# Exploring a nanobody interface with a Bacteroidota SPOR domain protein

The target, a SPOR domain-containing protein from Bacteroidota: MKTWTLFLLLLMSGGVAFPQLNITYDLEKGITELLDLNQAAWEKVKKVDGYRIQIVSLSGTNSKMMVEKMQTEFDQKFPKITSYVTYFEPNFRLRVGDFRTKLDAYRFYREINAAYPGAFIIRDKIEYLFR

The starting nanobody: QVQLAETGGGLVQPGGARTLSCAASESISRFLPMGWYRQAPGKPRELVAEIFVFGSTNYGDSLKGRFTISRDNAANTVNLQMNNLAPEDTALYYCNAFGVWNAELLQYWGQGTQVTVSS

The site centres on a target helix carrying M66, K69, M70, E73 and K77. Nearby lie a strand (I55 to L58), the loop after it (S59 to N62) and a patch around F78, A115 and Y116. Numbering runs sequentially along each chain, without an antibody scheme.

All structures and outcomes here are computed predictions, unverified by experiment. Each variant is compared with the template, the best design so far, which is initially the starting nanobody.

## F54K

With F54K in CDR2, predicted binding is much weaker. The original ring lies against target E73, K77, F78, I112, A115 and Y116, while its backbone hydrogen-bonds to E73. The lysine variant has no reliable placement, plausibly because it brings a positive charge into a largely nonpolar patch beside K77.

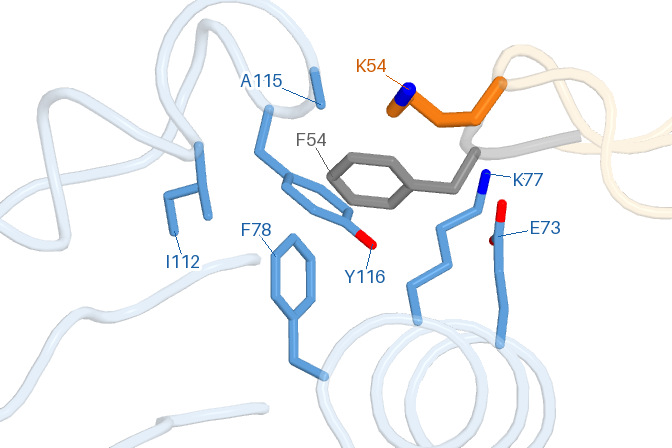
F54K by target E73, K77, F78 and Y116, with the old side chain gray, the new one orange and target residues blue. The close-ups each come from a single predicted structure, whose polar contacts are dashed; only those that persist from model to model count as bonds in the text.

## E50Q

The CDR2 substitution E50Q underperforms badly in silico. Binder E50 forms a salt bridge with target K69. Glutamine has nearly the same shape but no charge, and the model cannot settle on a bound arrangement, suggesting that negative charge matters here.

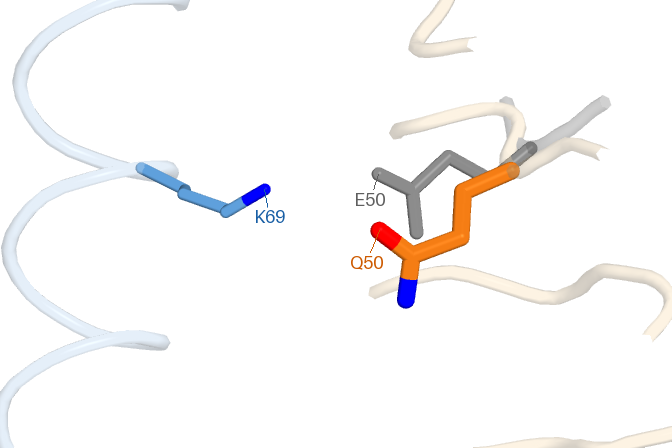
E50Q beside target K69.

## F54L

F54L is predicted to strengthen binding. Leucine keeps the backbone hydrogen bond to target E73 and the packing against E73, K77, F78 and Y116, giving up I112 and A115. The contacts do not explain the gain, though a smaller hydrophobic group may fit more comfortably. This variant becomes the template.

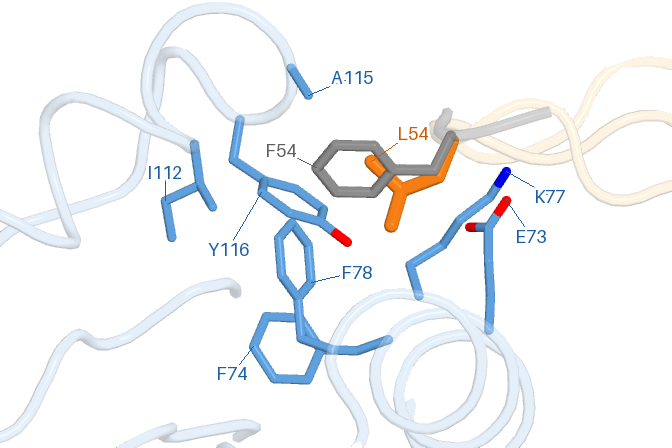
F54L among target E73, K77, F78, I112, A115 and Y116.

## E50D

E50D leaves predicted binding about the same. The shorter aspartate loses the salt bridge to target K69 and has no lasting contact, while binder F52 gains packing against M66 and M70. Set beside E50Q, this suggests that keeping the charge matters more than keeping the bridge. The template retains E50.

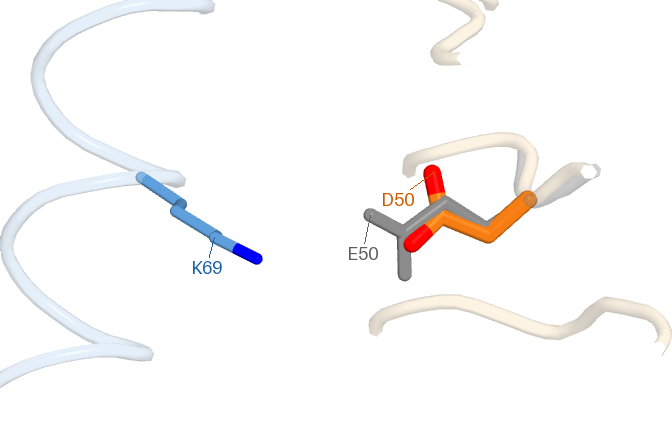
E50D near target K69.

## L32F, V53S, L54G and A103N

Together, L32F in CDR1, V53S and L54G in CDR2, and A103N in CDR3 are predicted to weaken binding sharply. Binder F32 still touches target L58, M66 and M70, and N103 keeps its backbone bonding to S59.

CDR2 changes more. S53 and G54 lose the hydrophobic packing of their predecessors, including that with target Y116, and binder positions 53 to 56 all lose their backbone hydrogen bonds to E73. Binder F31 picks up Y116, apparently too little to compensate. CDR2 is the likely source of the decline, but this variant cannot separate the substitutions.

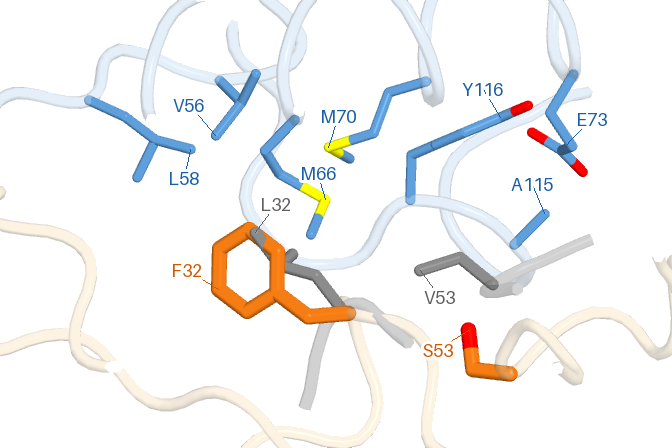
L32F and V53S with target L58, M66, M70, E73 and Y116.

## F52L

Predicted binding is stronger with F52L in CDR2. Like the ring it replaces, leucine rests on target K69 and E73, whose side chains offer nonpolar stems beneath their charged tips. Elsewhere, binder F31 gains target P117 and binder L32 loses L58, an exchange that gives no clear reason for the improvement. F52L joins F54L in the template.

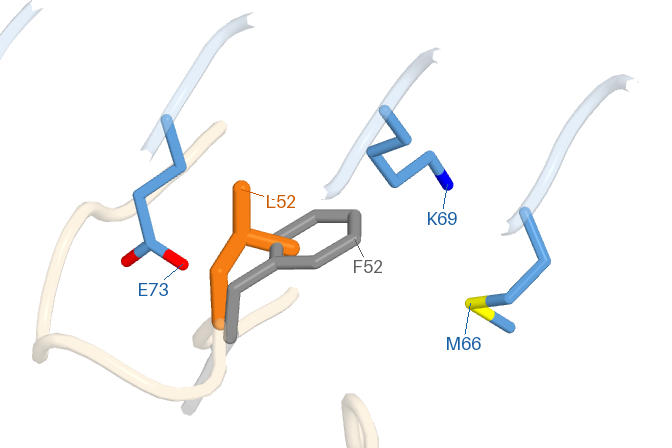
F52L near target M66, K69 and E73.

## L105F

L105F, in CDR3, underperforms by a wide margin in silico. Binder L105 sits against target N62 and M66 and makes a backbone-to-backbone hydrogen bond with S59. Phenylalanine trades all of this for packing on V56 and L58. Binder A103 also loses its pairing with the S59 backbone, while L32 leaves M66 and V100 leaves L58. The ring probably does not fit where leucine did.

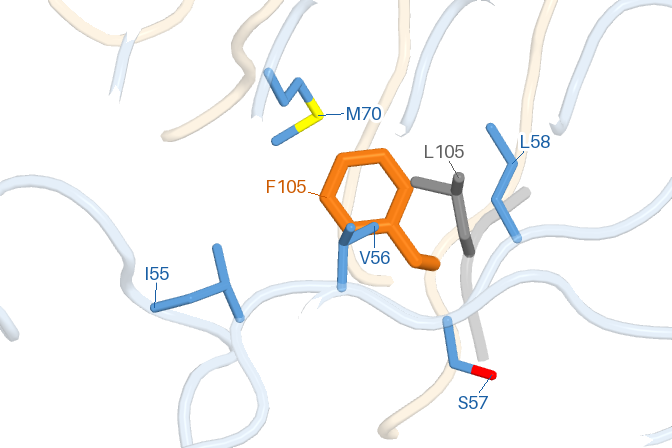
L105F by target V56, L58 and M70, with the old binder laid onto the new pose.

## L105H

Predicted binding is weaker with L105H. The nanobody shifts, and histidine merely touches target S59. Binder positions 103 and 105 both lose their pairing with the S59 backbone, and L32 comes away from M66 and M70, although a few new contacts form elsewhere. Two rings of different polarity disturb the same bonds, which points to shape as the problem. L105 stays.

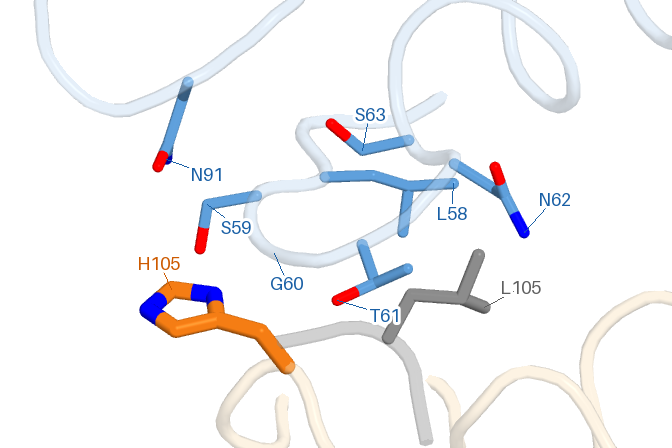
L105H near target L58, S59 and N62.

## F98R

The CDR3 substitution F98R is predicted to weaken binding greatly. Binder F98 lies against target M66, a typical pairing of an aromatic ring with methionine. With arginine, no dependable complex emerges. A charged group probably suits this surface poorly, especially with target K69 nearby.

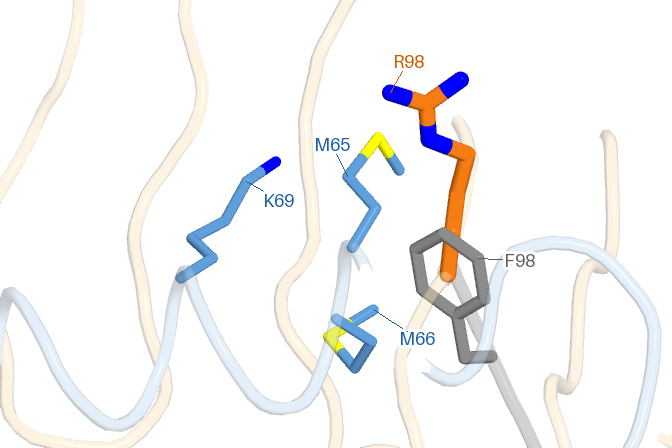
F98R by target M65, M66 and K69, with the variant laid onto the earlier design's pose.

## A103N

Alone, A103N makes no appreciable difference in silico. Both residues bond to target S59 through their backbone, which likely explains why the side chain matters little. It is thus an unlikely cause of the earlier combination's decline. The template keeps alanine.

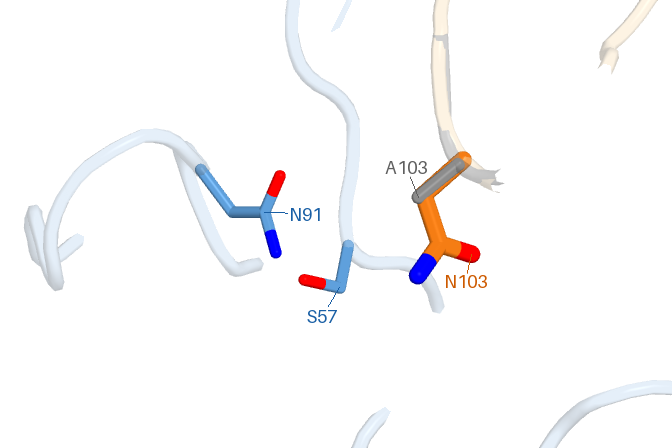
A103N near target S57 and N91.

## F98P

F98P underperforms the template in silico. Proline still touches target M66, so the contacts alone do not account for the drop. It may cover the methionine less well than an aromatic ring, or strain the base of CDR3. It is not carried forward.

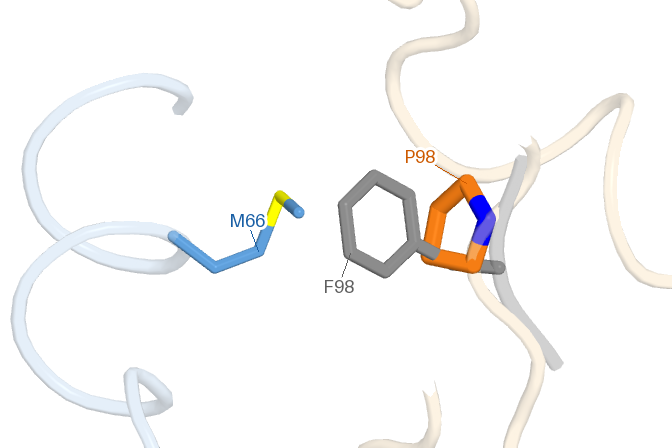
F98P beside target M66.

## P33V, V53P, F98Y and E104P

The combination of P33V in CDR1, V53P in CDR2, and F98Y and E104P in CDR3 outperforms the template in silico. Binder V33 keeps target M66. P53 stays against Y116 but loses A115 and, lacking a backbone NH, the hydrogen bond to E73. Y98 preserves the packing on M66 and adds a hydrogen bond to N62. Position 104 only grazes the target before and after.

Elsewhere, binder L32 moves from target M66 to V56 and L58, and W101 gains I55, while F31 and V100 lose contacts. The new hydrogen bond and rearranged packing may both help, but no substitution can be credited individually. All four enter the template.

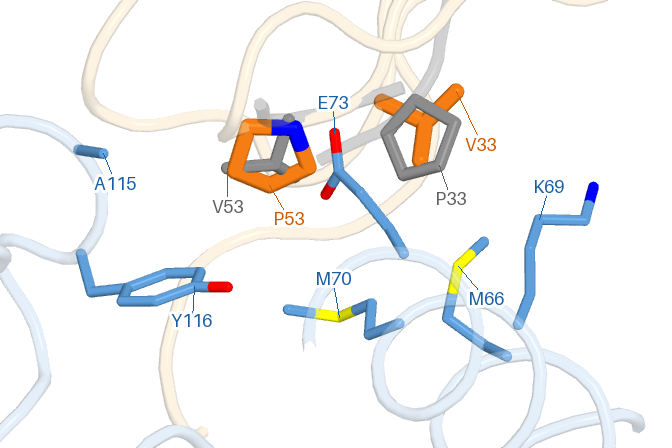
V53P and P33V with target M66, E73, A115 and Y116.

## S56T

Predicted binding is essentially unchanged by S56T in CDR2. Threonine retains serine's hydroxyl, along with its backbone and side-chain hydrogen bonds and packing with target E73. The extra methyl seems to add nothing, and S56 remains.

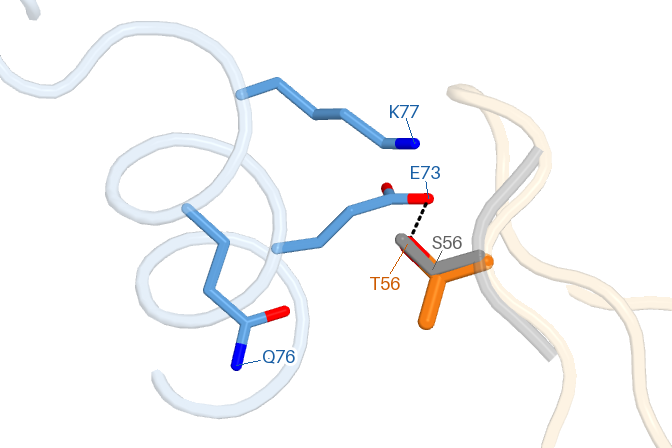
S56T near target E73, Q76 and K77.

## L54G

L54G on its own makes predicted binding far weaker. Glycine removes the side chain that lay against target E73, K77, F78 and Y116, and the model no longer places the nanobody with confidence. An empty hydrophobic patch and a floppier loop are plausible causes. This substitution could also explain much of the decline in the earlier combination containing it.

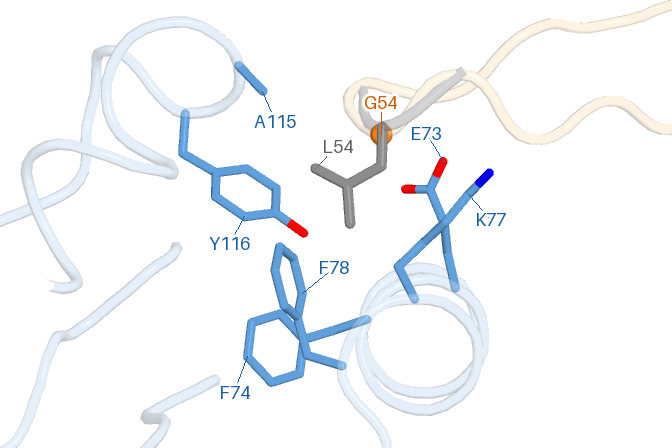
L54G by target E73, K77, F78 and Y116, with the variant laid onto the earlier design's pose.

## L54Q, G55S, S56T and P104A

Combining L54Q, G55S and S56T in CDR2 with P104A in CDR3 underperforms heavily in silico. Q54 keeps leucine's contacts and adds target A115, but puts a polar amide in a hydrophobic patch. S55 and T56 lose their backbone hydrogen bonds to E73, though T56 still bonds through its side chain. A104, like proline, only brushes S59.

Binder W101 loses target I55, V56 and M70, while V100 and A103 regain contacts with L58 and S59. S56T was neutral alone, so suspicion falls on the others, without singling one out. The template stands.

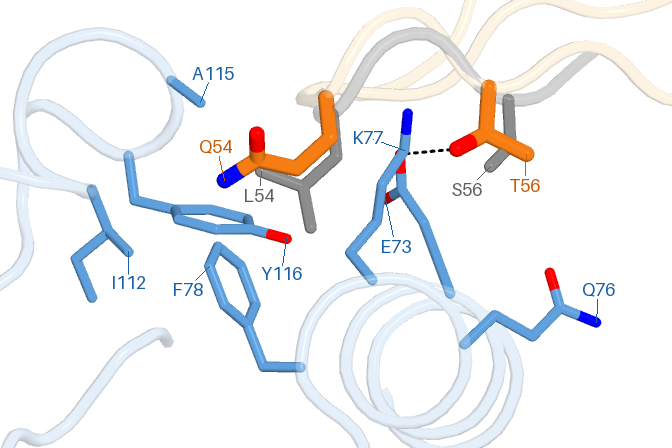
L54Q and S56T among target E73, K77, F78 and Y116.

## The resulting design

The best design overall: QVQLAETGGGLVQPGGARTLSCAASESISRFLVMGWYRQAPGKPRELVAEILPLGSTNYGDSLKGRFTISRDNAANTVNLQMNNLAPEDTALYYCNAYGVWNAPLLQYWGQGTQVTVSS

It carries P33V, F52L, V53P, F54L, F98Y and E104P. Its predicted binding is much stronger than that of the starting nanobody, and its interface is modelled with confidence.

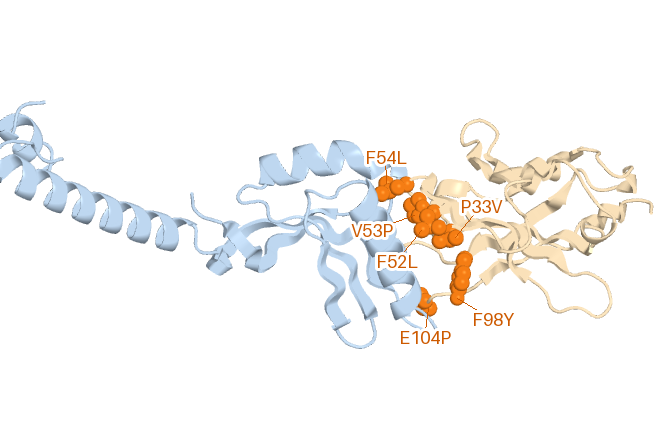
The final complex, with the target pale blue, the binder pale orange and side chains that differ from the start as orange spheres.

## What this target wants from a binder

In CDR2, the predictions favor a hydrophobic residue at binder position 54 against target K77, F78 and Y116. Leucine is preferred to phenylalanine both there and at 52. They also favor a backbone at 54 to 56 that can hydrogen-bond to target E73, serine or threonine at 56, and an acidic residue at 50 near K69.

In CDR3, they favor an aromatic ring at 98 over target M66, with tyrosine also reaching N62, and leucine at 105, whose backbone pairs with S59. In the best design, binder L32, V33 and W101 cover the nonpolar surface around target V56, L58, M66 and M70, and N102 bonds to the backbones of S57 and G118. Position 103 tolerates alanine or asparagine.

The predictions argue against lysine or glycine at 54, neutral glutamine at 50, arginine or proline at 98, and aromatic rings at 105. Combinations that strip CDR2 of several backbone hydrogen bonds to E73 also look best avoided.